# Side-chain chemistry at an antibody interface with RelE

The site on the bacterial addiction module toxin RelE poses a mixed chemical problem. An exposed strand offers backbone hydrogen bonds, hydrophobic side chains lie beside it, and the neighbouring helices carry charges of both signs. An antibody Fv must cover the nonpolar surface while accommodating the polar groups around it.

Target sequence: MYRIVLSKEASKYYRKADKATQKRLDNALDRLSSNPFDTQHYDIKRLHEPLKGLWRFRVGKLRVIYRVEKKVMQVQIVTICSRGEAY

Starting Fv: VH: QVQLVESGGGVVQPGRSLRLSCAASGFTVSDYSIHWVRQAPGKGLEWVAVMGSGGSGKDYVDSVKGRFTISRDNSKNTLYLQMNRLRAEDTAVYYCARIPPFIITEDGEVLPRKKGVWGQGTTVTVSS VL: DIQMTQSPSSLSASVGDRVTITCRASQGISNYLGWYQQKPGKAPKRLIYAASYLESGVPSRFSGSGSGTEFTLTISSVQPEDFVTYYCLQIYGSSFTFGGGTKVEIK

Predicted structure:
Amino acid sequence: MYRIVLSKEASKYYRKADKATQKRLDNALDRLSSNPFDTQHYDIKRLHEPLKGLWRFRVGKLRVIYRVEKKVMQVQIVTICSRGEAY
Amino acid sequence: QVQLVESGGGVVQPGRSLRLSCAASGFTVSDYSIHWVRQAPGKGLEWVAVMGSGGSGKDYVDSVKGRFTISRDNSKNTLYLQMNRLRAEDTAVYYCARIPPFIITEDGEVLPRKKGVWGQGTTVTVSS
Amino acid sequence: DIQMTQSPSSLSASVGDRVTITCRASQGISNYLGWYQQKPGKAPKRLIYAASYLESGVPSRFSGSGSGTEFTLTISSVQPEDFVTYYCLQIYGSSFTFGGGTKVEIK
Repeated sequence: MYRIVLSKEASKYYRKADKATQKRLDNALDRLSSNPFDTQHYDIKRLHEPLKGLWRFRVGKLRVIYRVEKKVMQVQIVTICSRGEAY
Repeated sequence: QVQLVESGGGVVQPGRSLRLSCAASGFTVSDYSIHWVRQAPGKGLEWVAVMGSGGSGKDYVDSVKGRFTISRDNSKNTLYLQMNRLRAEDTAVYYCARIPPFIITEDGEVLPRKKGVWGQGTTVTVSS
Repeated sequence: DIQMTQSPSSLSASVGDRVTITCRASQGISNYLGWYQQKPGKAPKRLIYAASYLESGVPSRFSGSGSGTEFTLTISSVQPEDFVTYYCLQIYGSSFTFGGGTKVEIK
């Protein structure tokens, strides 16, 4: 399983979210912990320039942008945003 | 009220198979990582296996790899541990458990997470 | 796999004593450690998560410290209900590992 680390911006988003959104994020983060590369079962994509090296997990209107450090089994959550927001 | 209940334990001969069940109530089993933990008579706890949230991310302790298989039936909200080629050293009480992960921020703060849940265990005895 | 060496395997104490239990990891695990209590015939119960965070409903006499490879569970003033067995658990690796356990016995 991968360890989840939130950026400052992502943790602020999480704390401001209502309870329903926090539960949805909790489930999303647990799925990334289990398999951050599961493009077959989830709306997960690898991003390209200018965001090369990052991934996006879309859950409803939410987008979770993250990086995976395989050598240390870590998923670093860079940002969480709603549909239409810039990174 | 959240609950896990194990079943399917028994007395079997070495080389035989058993399937353990872990029935969840009060929560959806696929939303969480669920673990199997065992405890041999008079011994400490040993982690055995995990099935990750969403049905992916399975892992096993080395001593059971290739012999034990974890699976889930979402329609029954139930996790299974298929134990093949059982050995005397597999004799234990088997618990299923929700062992919640925690999230750390970049500055080292830990965010509160869901509570853990343990079943009361089911006993497997492997003897000739 | 990450090995967890827990010490002591048993100890004797009187009510009111300060009790210290340690776990050492075979590699750095940051703060990915929990402390569990197990009463005879019962499933384990988590007391401490992330090395030092007290689980809700757990008495404040329990505290945890450490990071990296060395971790300590402290009971500041042992109560009659605390004479049971304690385990550490690392959740850093892809597989988890319990310490060998510490039985706290009444003197």

All structures and changes in binding described here are computed, and none has been confirmed by measurement. Numbering is sequential along each chain. Antibody residues are marked heavy or light, and unmarked residues belong to the target. Each variant is compared with the parent sequence, the best design up to that point.

## Heavy CDR3 and the adjoining CDR2

In the starting design, heavy CDR3 pairs with the target strand at Ile4 and Leu6, while heavy CDR2 meets Asp30, Arg31 and Ser34.

The heavy I103F variant looks like an improvement in predicted binding. Heavy Ile103 packs against Ile4, Leu6 and Leu29, whereas phenylalanine contacts Ile4, Leu29 and Asp26. The larger ring probably fills the space between strand and helix more completely. This substitution enters the parent sequence.

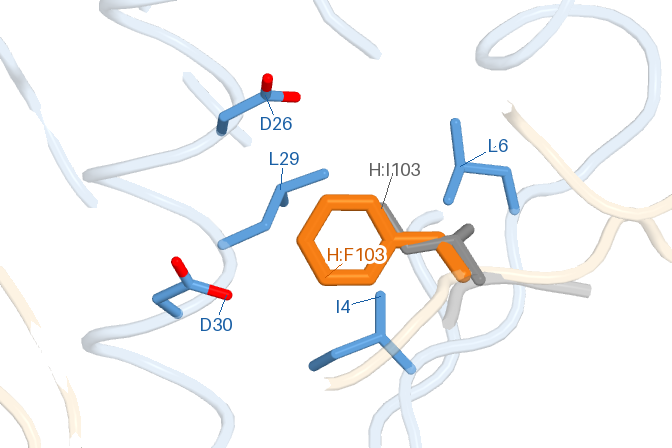
Heavy I103F beside Ile4, Leu6, Asp26 and Leu29, with the old side chain gray, the new one orange and target residues blue. Throughout, dashed lines are the polar contacts of just the one model drawn; the text goes by what most predictions agree on, which may be fewer bonds.

Grafting heavy S53Y and R113P onto the parent sequence greatly loosens its predicted grip. Heavy Tyr53 keeps the backbone hydrogen bond to Ser34 but leaves Asp30, and proline cannot replace the salt bridge from heavy Arg113 to Asp30. Heavy Asp31 also loses its bridge to Arg31. Lost charge pairing is a plausible cause, although the substitutions cannot be separated.

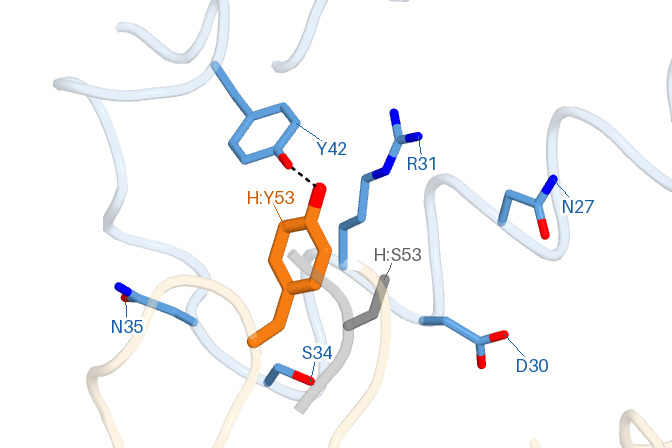
Heavy S53Y near Asp30, Arg31 and Ser34.

Once heavy F103G and light Y92N are introduced, the predicted interaction weakens severely, and no reliable binding arrangement emerges. Glycine removes the ring lying against Ile4 and Leu29, while asparagine replaces the tyrosine that packs against and hydrogen-bonds to Arg3. Either aromatic residue may be needed to seat the antibody.

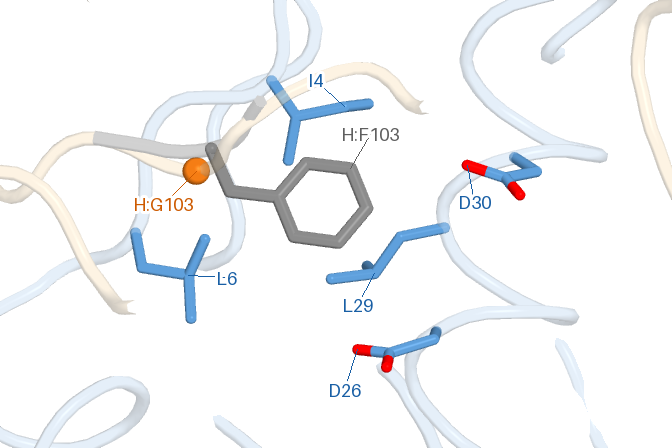
Heavy F103G with Ile4, Asp26 and Leu29.

The modelled interaction suffers in the variant carrying heavy S53Y and I104L. Here heavy Tyr53 retains the serine's contacts and adds packing against Ser34 and Tyr42. Heavy Leu104 preserves the strand pairing but loses Val5, and heavy Ser56 leaves Asn35. The extra aromatic surface thus brings no net benefit in this combination.

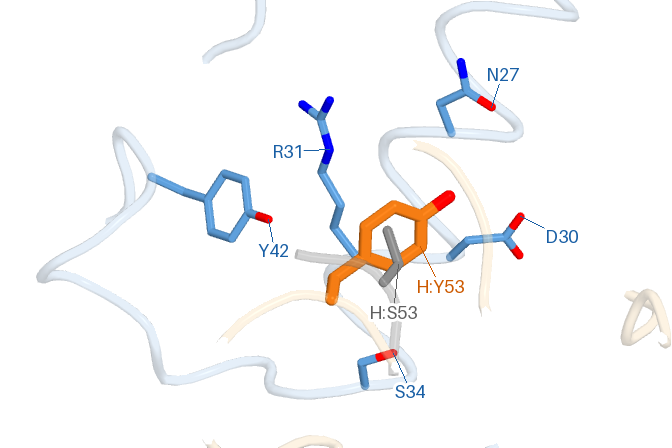
Heavy S53Y among Asp30, Arg31, Ser34 and Tyr42.

The combined effect of heavy S53D, F103I and I104L is a much weaker predicted interaction. The complex cannot be placed with confidence, so its contacts offer no explanation. Reverting heavy position 103 gives up the earlier gain, and a carboxylate at heavy position 53 might be repelled by Asp30.

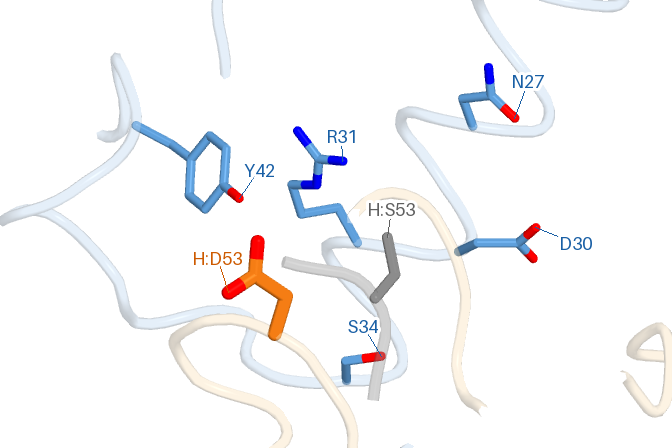
Heavy S53D near Asp30, Arg31 and Ser34, with the variant laid onto the earlier design's pose.

## Polar groups around the rim

The variant with heavy S56N and light Y92R looks like a large step backward in the prediction. Heavy Asn56 packs against Asn35 just as serine does. Light Arg92, however, gives up the tyrosine's hydrogen bonds to Arg3 and places a positive charge beside it, making this the likelier source of the loss.

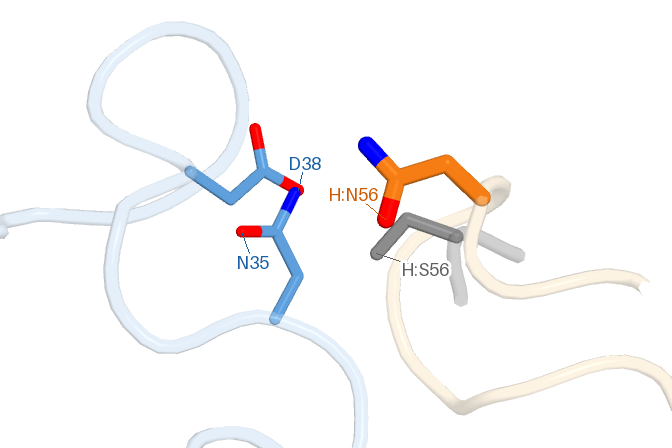
Heavy S56N beside Asn35 and Asp38.

Adding heavy Y32K, S53D and L111F to the parent sequence sharply loosens its computed hold. Heavy Lys32 forms a salt bridge with Asp30, heavy Asp53 forms one with Arg31, and heavy Phe111 extends the leucine's packing to Ser11 and Arg15. Heavy Phe103 loses Asp26, and heavy Thr105 loses Ser11. These contacts do not readily explain the decline, though stripping water from new charges may cost more than their pairing returns.

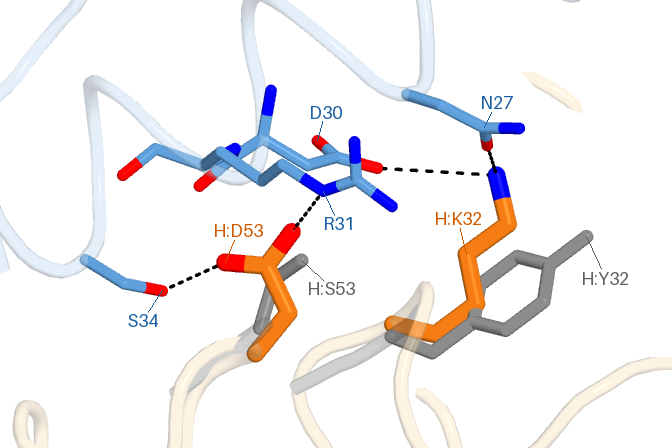
Heavy S53D and Y32K with Asn27, Asp30, Arg31 and Ser34.

With heavy I104E, heavy T105D and light S94N in place, the modelled interaction weakens greatly. Strand pairing survives, but heavy Glu104 loses Val5, and heavy Asp105 only grazes Ser11, against which threonine packs. Light Asn94 gains a hydrogen bond to the Met1 backbone. The new carboxylates form no salt bridges and may be costly to hold against the strand.

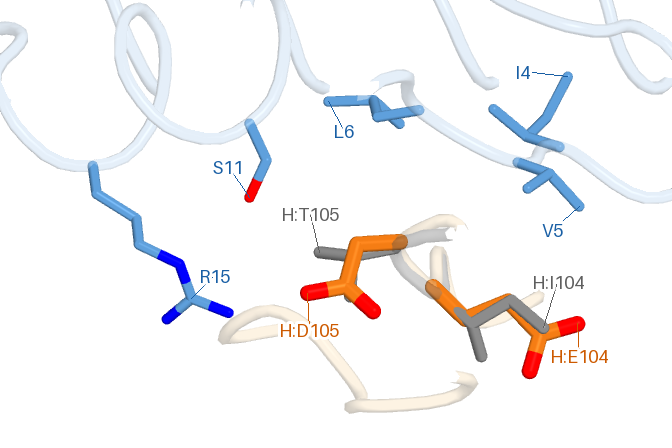
Heavy I104E and T105D near Val5, Leu6, Ser11 and Arg15.

## The amino-terminal strand and its surroundings

The predicted interaction benefits from heavy P101R together with light Y92W. Heavy position 101 trades proline's packing on Asp30 for a hydrogen bond to the Met1 backbone, despite bringing a like charge near Arg3. Light Trp92 loses the tyrosine's side-chain hydrogen bond but keeps the backbone bond and packing at Arg3, where its broad ring may suit the flat guanidinium group. Light Ser94 also bonds to the Met1 backbone. Neither substitution can be credited alone, and both are carried forward.

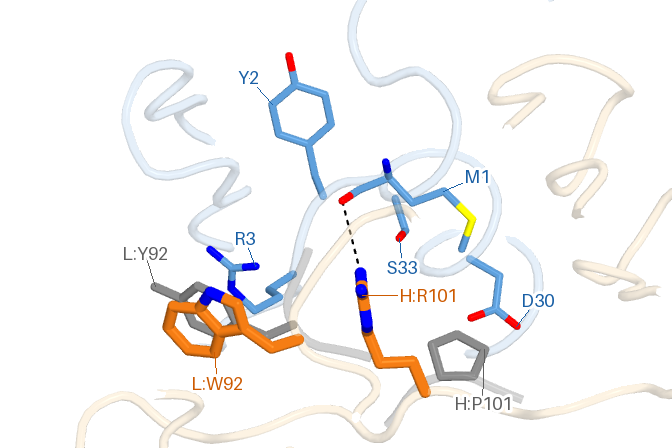
Heavy P101R and light Y92W around Met1, Arg3 and Asp30.

The notable feature of heavy I104Q is that it leaves predicted binding about the same. Packing on Val5 disappears, as does the contact of heavy Thr105 with Ser11, but backbone pairing with Ile4 and Leu6 persists. This position appears to contribute chiefly through its main chain, so lost Val5 packing alone is unlikely to explain the earlier declines. The parent sequence keeps isoleucine.

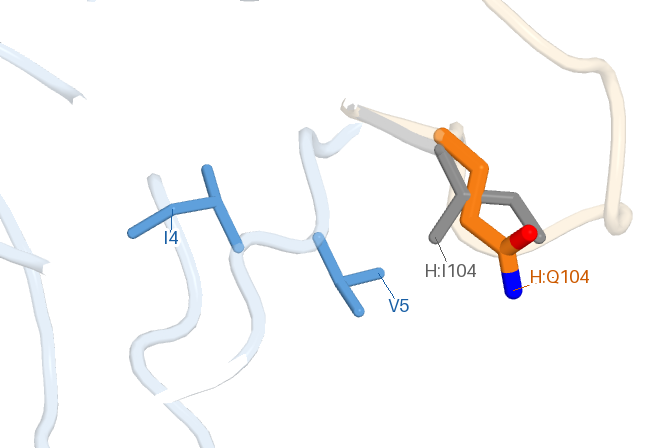
Heavy I104Q beside Ile4 and Val5.

The heavy Y32R, G54D and I104E variant appears far poorer in the prediction. Heavy Arg32 gains a salt bridge to Asp26, while heavy Asp54 remains peripheral and heavy Glu104 loses Val5. Nearby, heavy Asp31 and Ser53 lose their polar bonds to Arg31. The new bridge seems insufficient to offset disruption along the helix.

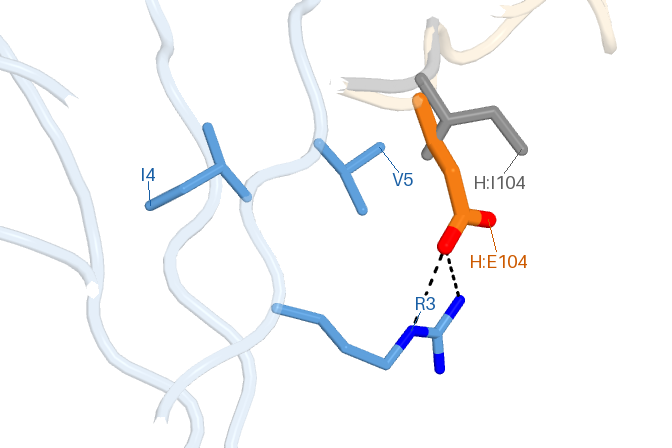
Heavy I104E with Arg3, Ile4 and Val5.

## The helical face and flanking loops

Placing heavy D31N, heavy L111I and light G93S on the parent sequence improves its predicted grip. Heavy Asn31 still packs against Asn27 and replaces the salt bridge to Arg31 with a hydrogen bond. Heavy Ile111 covers Leu6 and Tyr14 as leucine does, and light Ser93, like glycine, only brushes Arg3. Such similar contacts leave the gain unexplained, although a neutral amide may sit more comfortably near the acidic Asp30. All three substitutions are retained.

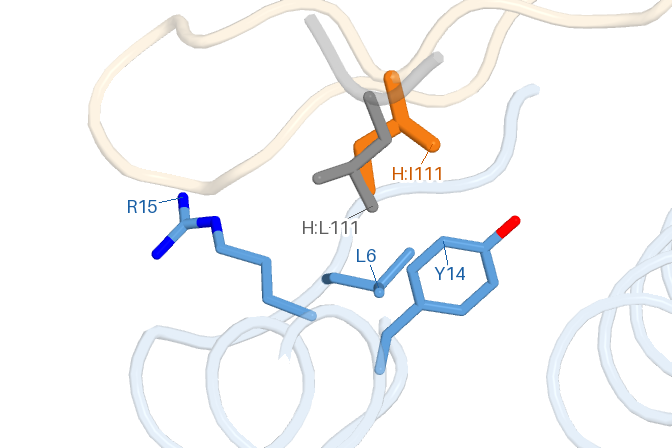
Heavy L111I near Leu6, Tyr14 and Arg15.

When heavy Y32S and R113A are introduced, the computed interaction weakens. Heavy Tyr32 makes only marginal contact, but alanine removes the packing of heavy Arg113 on Asp26 and its salt bridge to Asp30. Heavy Lys114 takes over the bridge, yet contacts with Met1 and Val5 lapse elsewhere. Together with the proline variant, this suggests a role for the arginine, though neither variant isolates it.

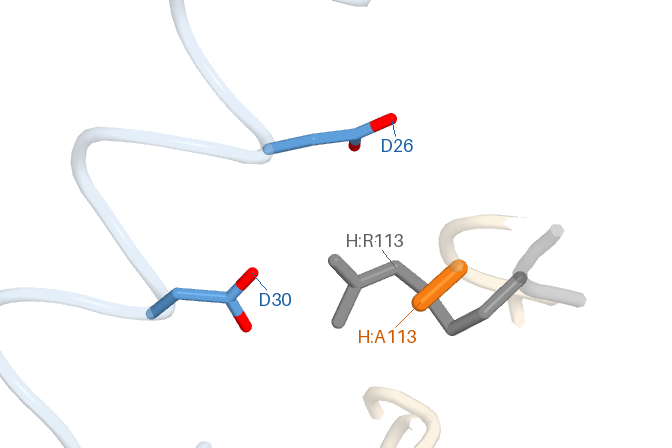
Heavy R113A opposite Asp26 and Asp30.

Predicted binding suffers greatly in the heavy G54E variant. Glycine lies at the fringe, near Arg31 and Tyr42. The glutamate residue gains a backbone hydrogen bond to Tyr42, but heavy Asn31, Val50 and Ser53 lose their packing on Asn27, Met1 and Asp30, respectively. Glycine may permit a loop shape that acidic replacements disturb, consistent with the earlier aspartate variant.

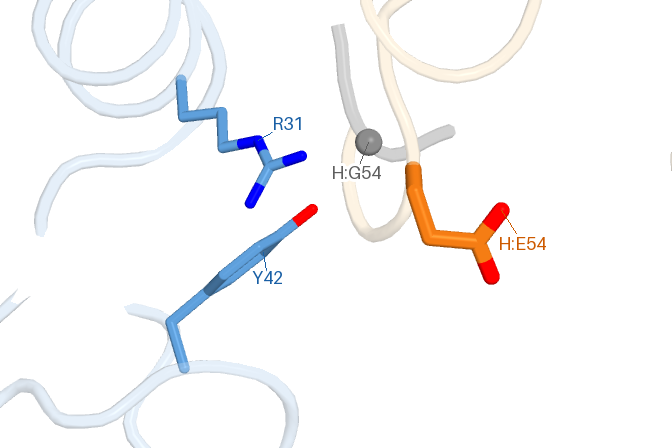
Heavy G54E near Arg31 and Tyr42.

Together, heavy S56T and F103Y leave the predicted interaction essentially unchanged. Heavy Thr56 stays at the margin, by Ser34 and Asn35. Heavy Tyr103 preserves the hydrophobic packing, reaches Tyr14 and hydrogen-bonds to Asp26, perhaps only repaying the cost of burying its hydroxyl. Neither substitution is adopted.

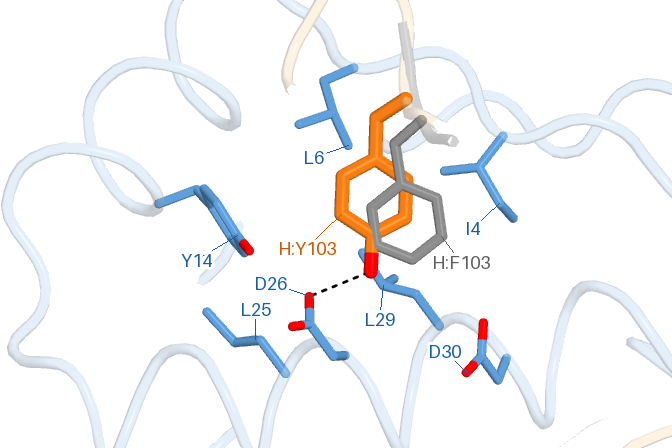
Heavy F103Y among Ile4, Leu6, Tyr14, Asp26 and Leu29.

The heavy G52S and I104E variant looks like a step backward in computed binding. Heavy Ser52 loses the glycine's faint contact with Met1, and heavy Glu104 again keeps the strand pairing without Val5. Heavy Val50 leaves Met1, and heavy Ser53 leaves Asp30. Since glutamine is tolerated at heavy position 104, either the negative charge or a disturbed CDR2 could be responsible.

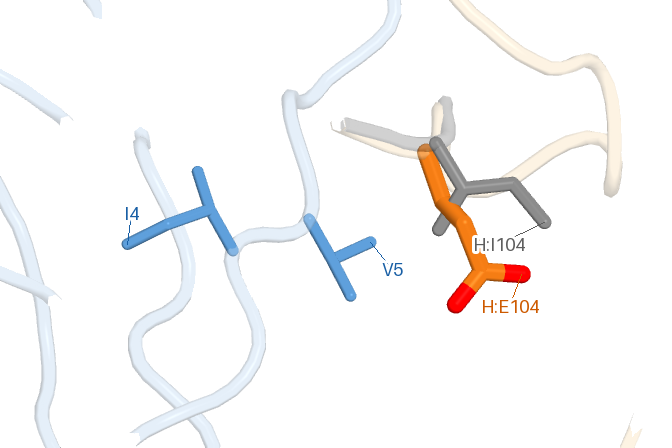
Heavy I104E beside Ile4 and Val5.

## The interface as a whole

The best design combines heavy D31N, P101R, I103F and L111I with light Y92W and G93S. It is predicted to bind far better than the starting Fv, and its interface is modelled with confidence.

Final Fv: VH: QVQLVESGGGVVQPGRSLRLSCAASGFTVSNYSIHWVRQAPGKGLEWVAVMGSGGSGKDYVDSVKGRFTISRDNSKNTLYLQMNRLRAEDTAVYYCARIPRFFITEDGEVIPRKKGVWGQGTTVTVSS VL: DIQMTQSPSSLSASVGDRVTITCRASQGISNYLGWYQQKPGKAPKRLIYAASYLESGVPSRFSGSGSGTEFTLTISSVQPEDFVTYYCLQIWSSSFTFGGGTKVEIK

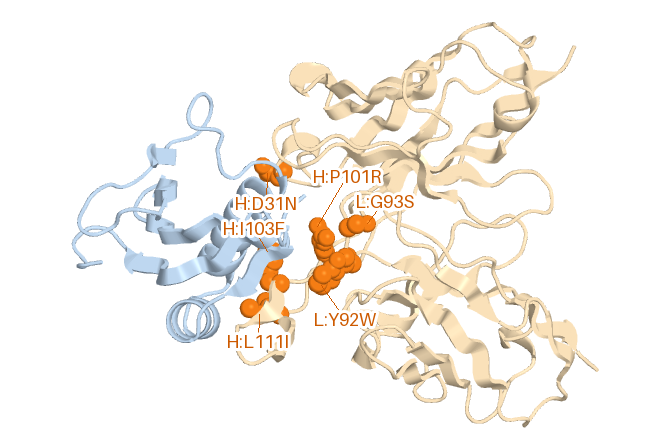
The final complex, with the target pale blue, the binder pale orange and side chains that differ from the start as orange spheres.

The predictions favor a heavy CDR3 that pairs with Ile4 and Leu6 through the backbone of heavy positions 104 and 106, with an aromatic ring at heavy position 103 between strand and helix. An aliphatic residue at heavy position 111 covers Leu6 and Tyr14, while heavy Glu109 and Arg113 complement Arg15 and Asp30. The favored design also sets a large aromatic residue at light position 92 against Arg3, offers the Met1 backbone a hydrogen bond from heavy Arg101, and meets Arg31 with the neutral heavy Asn31.

Heavy CDR2 is best kept small, with serine at position 53 and glycine at position 54. The clearest substitution to avoid is glutamate at that glycine. On evidence from combined substitutions only, the predictions also disfavor acids at heavy positions 53, 104 and 105, positive charges at heavy position 32 or light position 92, and removal of heavy Arg113. Throughout, a new polar contact is a poor guide to predicted affinity when established packing is lost alongside it.